# Side-chain swaps in a minibinder against a Bacteroidales ankyrin repeat protein

The target is an ankyrin repeat domain-containing protein from Bacteroidales: MRKEQPLIQYDIKVLLALVKSLQGDKVFFKFLAENGYLELAAWSNCVRGDIEALKWLFNNEYPTLAVLSNAIDGEKHAVRWIEHTKDEFLIHFAAACRGDQKSFMWFKAKELQVFIYMITEIREVLKVQVKDSIFWYRWKW

The starting design is a 66-residue minibinder: MRFRLIVKNGSGMSEREYRISLRFMGVIIELVPTQKNPEIKELSISLLKEMAKDNPDDFEVIEEDE

Predicted structure:
């Protein structure tokens, strides 16, 4: 019943737009949303912490992308679920986003350069989230 | 089928782990009652129950028959 397009199968121009949307570039977010890639636009917001984007993914038949975002964050049940897919790309992608060097080298060895850009950007997003979470959490009891 | 989350004052998680888990469980609890895809519904319920089972000092999930 799943109709999710595997992330690795999107056109390179679309994936580059996704990298820009992950950086917070609203022009590329809008491009994705308006050109038939609303799931990628939503996913980029979800990775950036948007709870409504997470809801949208579950409600619109994109559970793999939804769970992947949580596996990137290191939620261990999401990680376990991604591992059970047996999808080597997804497993290495999520782990590389968390900083796993072996998985990052898997992408370099396969010359998957656009995903190296994407992983690098997601790691920057996660660094910002850690700083903001600590600050906000301590300030707002 | 509907679930309710009880959040406890546990100390088994870091603040970041807690925030991530609460966000994920909260979304699942909100969406399960109206989920039309039975495979996504089963996935959602399984994740919710596993997260609660593995974090008993932080969360309790209660199934409601309403």
């Amino acid at each position: 019943m799943r109709k999710e397009q595997p992330l690795i199968q999107y056109d390179i121009k679309v994936l580059l737009a996704l990298v820009k949307s992950l950086q917070g570039d609203k022009v590329f977010f809008k491009f994705l949303a308006e050109n038939g890639y609303l799931e990628l636009a939503a996913w980029s917001n979800c990775v950036r912490g948007d709870i409504e984007a997470l809801k949208w993914l579950f409600n619109n038949e994109y559970p793999t992308l939804a769970v992947l975002s949580n596996a990137i964050d290191g939620e261990k049940h999401a990680v376990r679920w991604i591992e059970h897919t047996k999808d080597e790309f997804l497993i290495h992608f999520a782990a590389a986003c968390r900083g796993d060097q072996k998985s990052f080298m898997w992408f370099k060895a396969k010359e998957l350069q656009v995903f190296i850009y994407m992983i690098t950007e997601i790691r920057e997003v996660l660094k910002v989230q850690v700083k903001d979470s600590i600050f906000w959490y301590r300030w707002k009891w | 089928m509907r679930f309710r989350l009880i959040v406890k004052n546990g100390s088994g998680m870091s603040e970041r782990e807690y925030r991530i888990s609460l966000r994920f469980m909260g979304v699942i609890i909100e969406l399960v009652p109206t989920q039309k895809n039975p495979e996504i519904k089963e996935l959602s319920i399984s994740l919710l129950k596993e997260m609660a089972k593995d974090n008993p000092d932080d969360f309790e999930v209660i199934e409601e028959d309403e």

Two binder helices lie across a largely helical site. The first meets the target's nonpolar I51, L54 and F58 and its charged K55, D73 and E75. The second runs from target E61 and P63 to H77, R80 and W81.

Every structure and outcome here is computed by prediction, and none is measured. Each candidate is built from the best design so far, the baseline, and compared with it.

## F24→T/E30→M/I40→T

In the binder's first helix, F24 packs against target F58, N70 and E75, while E30 forms a salt bridge with target K55. In the second, I40 rests on target E61 and P63. When the three swaps are modeled together, the complex is greatly destabilized.

T24 and T40 gain hydrogen bonds to target N70 and E61, but T24 loses the ring's packing and M30 touches K55 without pairing with its charge. Binder R23 also loses its salt bridge to target D73. The new hydrogen bonds apparently cannot repay these losses.

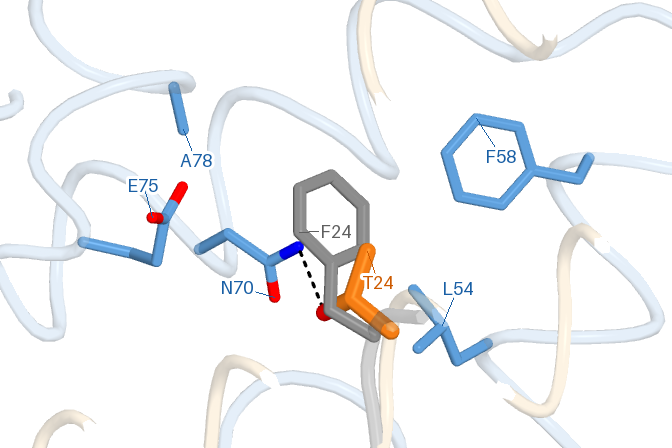
F24→T near target L54, F58, N70, E75 and A78, with the old side chain gray, the new one orange and target residues blue. Each close-up shows one of several predicted models, with close polar atoms joined by dashes; a bond that most other predictions lack is treated as absent in the text.

## S21→D/F24→Y/E39→F

Binder S21 only grazes target E75, and binder E39 only grazes target M1. F24 sits between target F58, N70 and E75. Judged against the baseline, this candidate has greatly diminished predicted binding.

The model cannot place it reliably. An aspartate near target E75 could be repelled, and tyrosine's hydroxyl could crowd position 24, but neither explanation is tested alone.

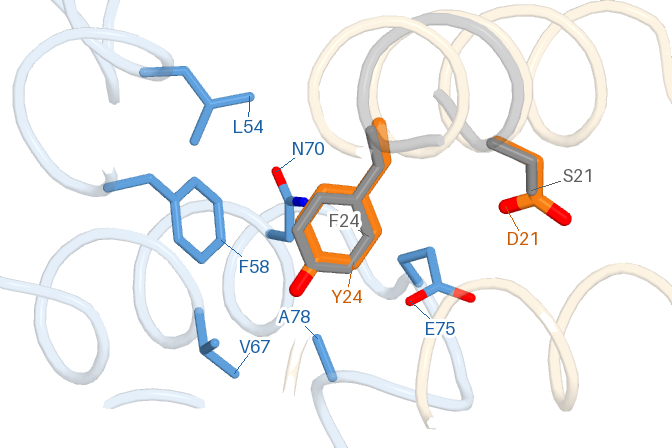
F24→Y and S21→D with target L54, F58, V67, N70, E75 and A78.

## K53→E

K53, in the binder's second helix, has no lasting contact with the target. The K53→E candidate is predicted to perform on par with the baseline and is not kept.

Glutamate makes no steady contact either, which probably explains why reversing the charge matters so little.

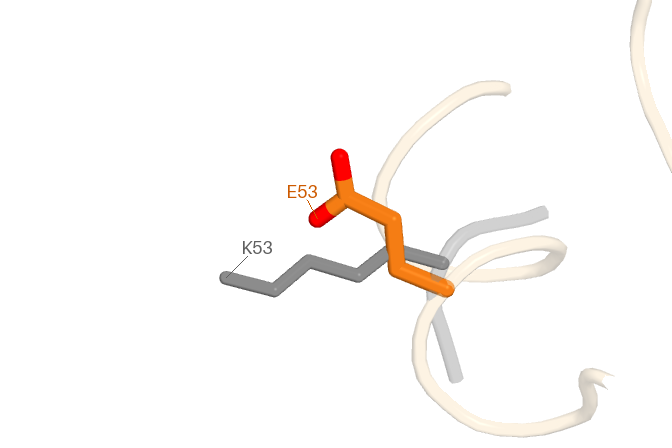
K53→E, with no target residue near enough to draw.

## S11→G/Y18→F

Binder S11 lies in a loop and Y18 in the first helix, and neither touches the target consistently. The computed verdict on this pair is stabilizing for binding, and the candidate becomes the baseline.

Neither new residue gains a steady contact, so the contacts do not explain the improvement. Glycine might ease the loop's turn, but the two effects cannot be separated.

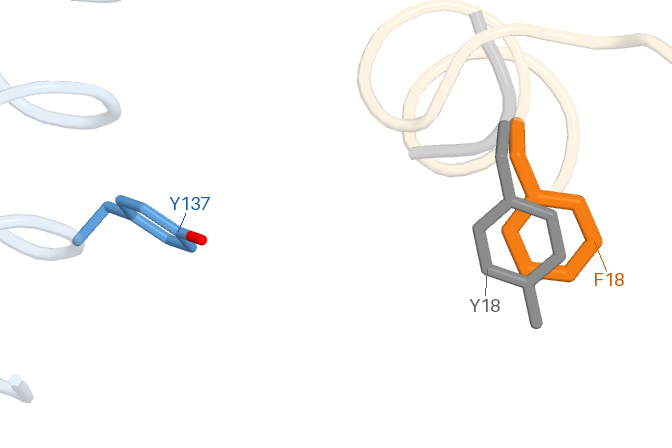
Y18→F beside target Y137.

## M51→S

From the binder's second helix, M51 packs against target E75 and H77. In the M51→S candidate, the predicted hold on the target is far weaker.

Serine still touches H77 but no longer reaches E75. Binder R16 loses its salt bridge to target D73, and new contacts elsewhere, including binder F24 with target A78, do not compensate. This single swap suggests that methionine's long, nonpolar chain fills space that serine leaves empty.

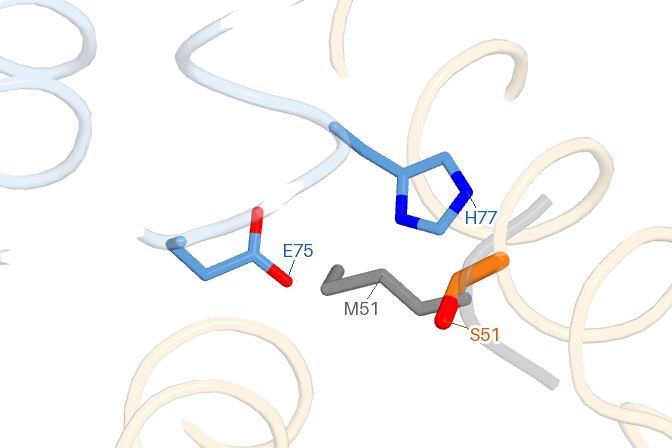
M51→S beside target E75 and H77.

## S44→M

S44, also in the binder's second helix, just brushes target F58. With S44→M, the binder is predicted to end up binding better, and this candidate becomes the baseline.

Methionine now packs against F58. Its flexible, sulfur-containing chain suits an aromatic ring and probably covers nonpolar surface that serine was too short to reach.

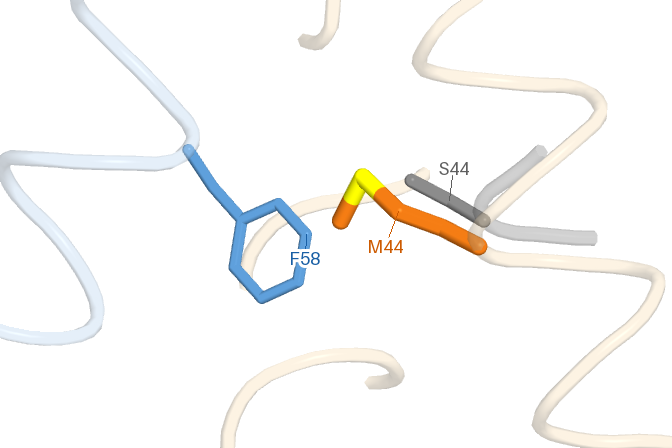
S44→M beside target F58.

## I45→V

The neighboring binder residue, I45, makes no regular contact with the target. When I45→V is modeled, the complex is essentially unaffected, and the baseline stands.

Valine also stays clear of the target, so removing one methylene group seems to cost the interface nothing.

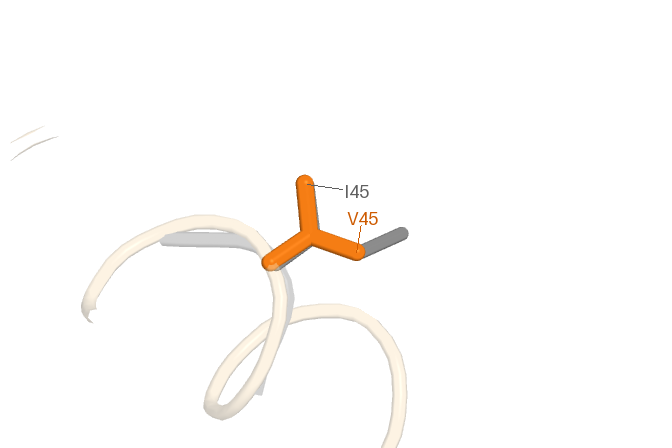
I45→V, with no target residue within drawing range.

## K53→E with M44 present

Binder K53 still lacks a steady target contact in the baseline that now carries G11, F18 and M44. Judged against that design, K53→E brings no appreciable change in predicted binding and is set aside.

E53 again finds no partner. The same result in two backgrounds suggests that binding is insensitive to the sign of this charge.

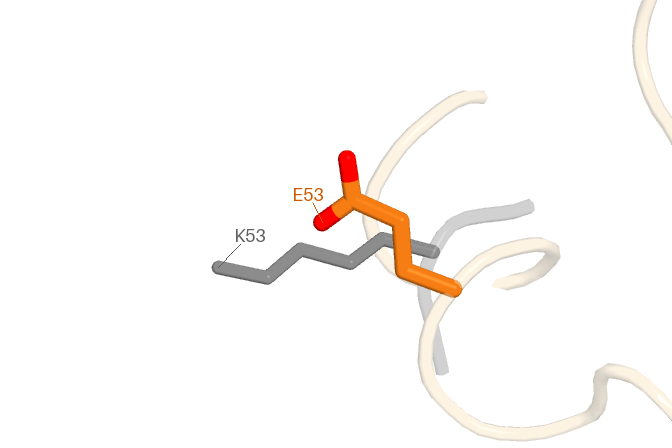
K53→E, again with no target residue close enough to show.

## L22→A/E50→R/D54→F

L22, in the binder's first helix, packs against target W141. In the second helix, E50 and D54 both hydrogen-bond to target H77 and form salt bridges with target R80. This candidate is predicted to perform worse than the baseline.

A22 loses contact with W141. R50 and F54 still lie against H77, but the hydrogen bonds and salt bridges are gone, and R50 puts a positive charge near target R80. Lost charge pairing is a likely cause, though the lost tryptophan contact may contribute.

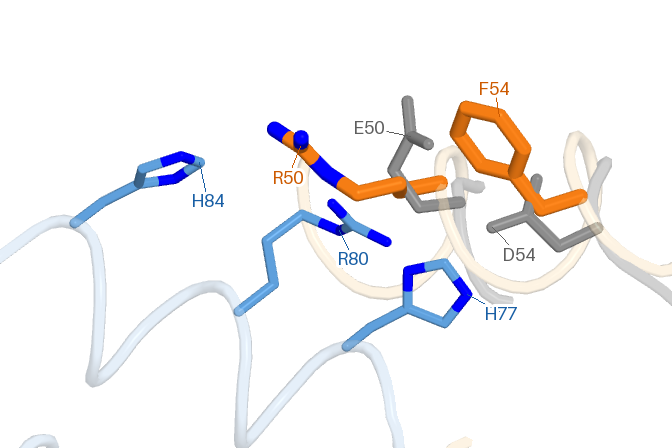
E50→R and D54→F with target H77, R80 and H84.

## I29→V/A52→G/D65→E

Binder I29 is in the first helix, A52 in the second and D65 near the chain's end. None has a steady partner on the target. The prediction classes these swaps as stabilizing for binding, and all three pass into the baseline.

The replacements make no steady target contacts either. The gain has no visible explanation at the interface, and no one swap can take the credit.

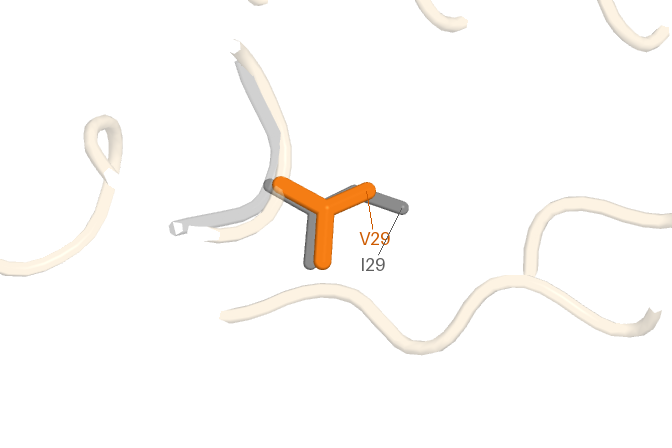
I29→V, with no target residue near enough to appear.

## L5→M

L5, in the binder's first strand, makes only glancing contact with target W141. In the L5→M candidate, the modeled hold on the target is about the same, so leucine stays.

Methionine has no steady contact with the target, suggesting that the original touch contributes little.

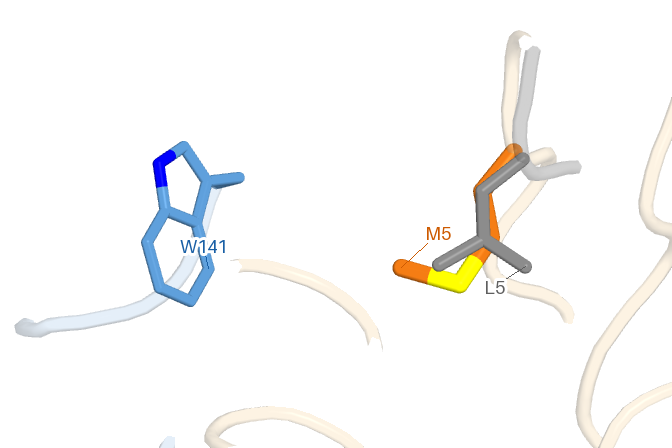
L5→M near target W141.

## R4→Y/L5→F/V27→Q

In the binder's first strand, R4 has no steady target contact and L5 skims target W141. V27, in the first helix, nestles among target I51, L54, K55 and F58. With these swaps, the binder is expected to bind far worse.

No dependable bound arrangement emerges. Glutamine would push a longer, polar side chain into a largely nonpolar patch, making it a plausible cause, although the two new aromatic residues could also disturb the binder.

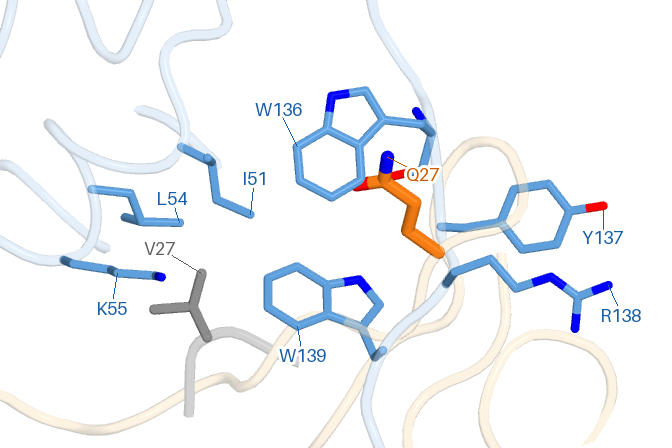
V27→Q, laid onto the earlier design's pose, with target I51, L54, K55, W136, Y137, R138 and W139.

## R16→I/F24→Y

Both positions lie in the binder's first helix. R16 hydrogen-bonds to the backbone of target D73, and F24 packs against target F58, N70 and E75. When this pair of swaps is modeled, the complex is destabilized.

Isoleucine's side chain cannot donate a hydrogen bond, and I16 loses steady contact with the target. Y24 keeps N70 and E75 but loses F58, as T24 did. Phenylalanine may therefore fit best, although position 24 is never changed alone.

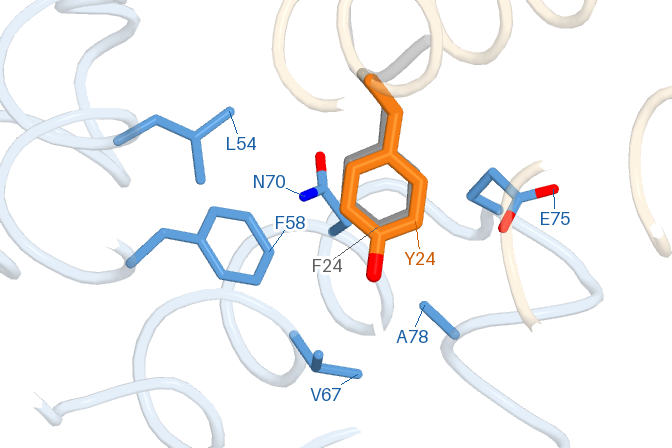
F24→Y with target L54, F58, V67, N70, E75 and A78.

## M44→P/M51→R

In the binder's second helix, M44 covers target F58, and M51 lies against target E75 and H77. Relative to the baseline, this candidate's predicted binding is sharply diminished.

The model finds no convincing placement. Proline lacks the backbone NH that a helix needs and may distort it, while arginine brings charge and bulk to a position filled by a nonpolar chain. Either could be responsible.

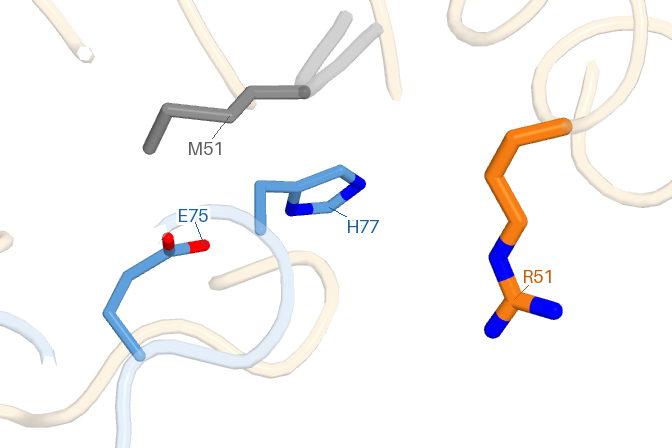
M51→R, laid onto the earlier design's pose, beside target E75 and H77.

## E17→R/E50→D

E17, in the binder's first helix, has no persistent target contact. Binder E50 makes a backbone hydrogen bond with target H77 and a salt bridge with target R80. The candidate is predicted to perform far worse than the baseline.

Its position on the target is uncertain. Aspartate keeps the negative charge but is shorter and less favorable in a helix, so it may reach R80 poorly. An effect of the charge reversal at binder position 17 cannot be excluded.

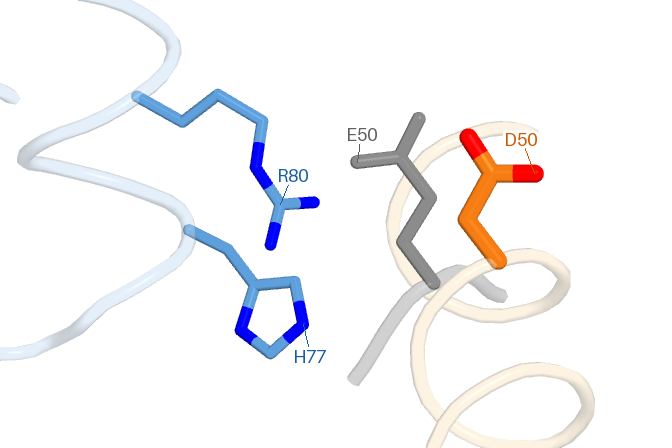
E50→D, laid onto the earlier design's pose, beside target H77 and R80.

## G11→E/Q35→M/M44→K

Binder G11 sits in a loop without steady target contact. Q35, between the binder's helices, hydrogen-bonds to the backbone of target F58, while binder M44 packs against that residue. The computed verdict is strongly destabilizing for binding.

The model gives no trustworthy complex. Methionine cannot replace glutamine's side-chain hydrogen bonding, lysine puts a charge where nonpolar packing had helped, and glutamate may restrict the loop. Their separate contributions are unknown.

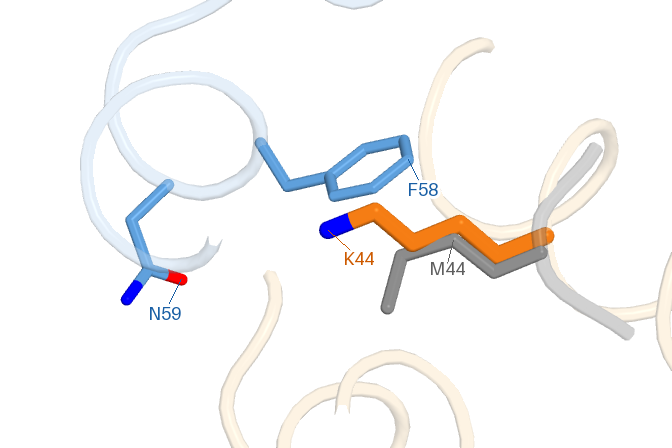
M44→K near target F58 and N59.

## The final design and what the target wants

The best design carries S11→G/Y18→F/I29→V/S44→M/A52→G/D65→E: MRFRLIVKNGGGMSEREFRISLRFMGVIVELVPTQKNPEIKELMISLLKEMGKDNPDDFEVIEEEE

It is predicted to bind far better than the starting design, with a confidently modeled interface.

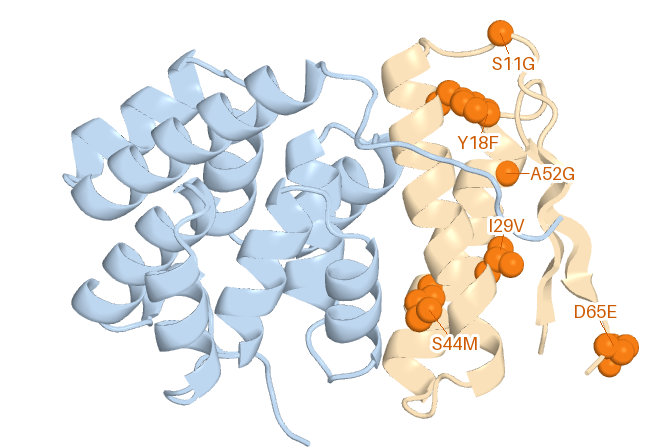
The whole final complex, with the target pale blue, the binder pale orange and side chains that differ from the start as orange spheres.

The predictions favor nonpolar packing around target F58 and its neighbors, supplied by binder F24, V27, L31 and M44. They also favor a long, uncharged side chain at binder position 51, against target E75 and H77. The two methionines have the clearest support, since each position is tested by a single swap.

Around this packing, the favored design pairs charges: binder E30 with target K55, and binder E50 and D54 with target R80. Binder R16, R23 and Q35 hydrogen-bond to the target's backbone, and binder V7 and L22 pack against target W141. The evidence here comes from combined swaps or modeled contacts alone, so it is less certain.

The predictions argue against small or polar replacements at the packing positions, proline in the second helix, and a shortened acid or a positive charge facing target R80. Binder positions 5, 45 and 53 tolerate the swaps tried, while the combined gains at positions without steady target contacts offer no clear chemical rule.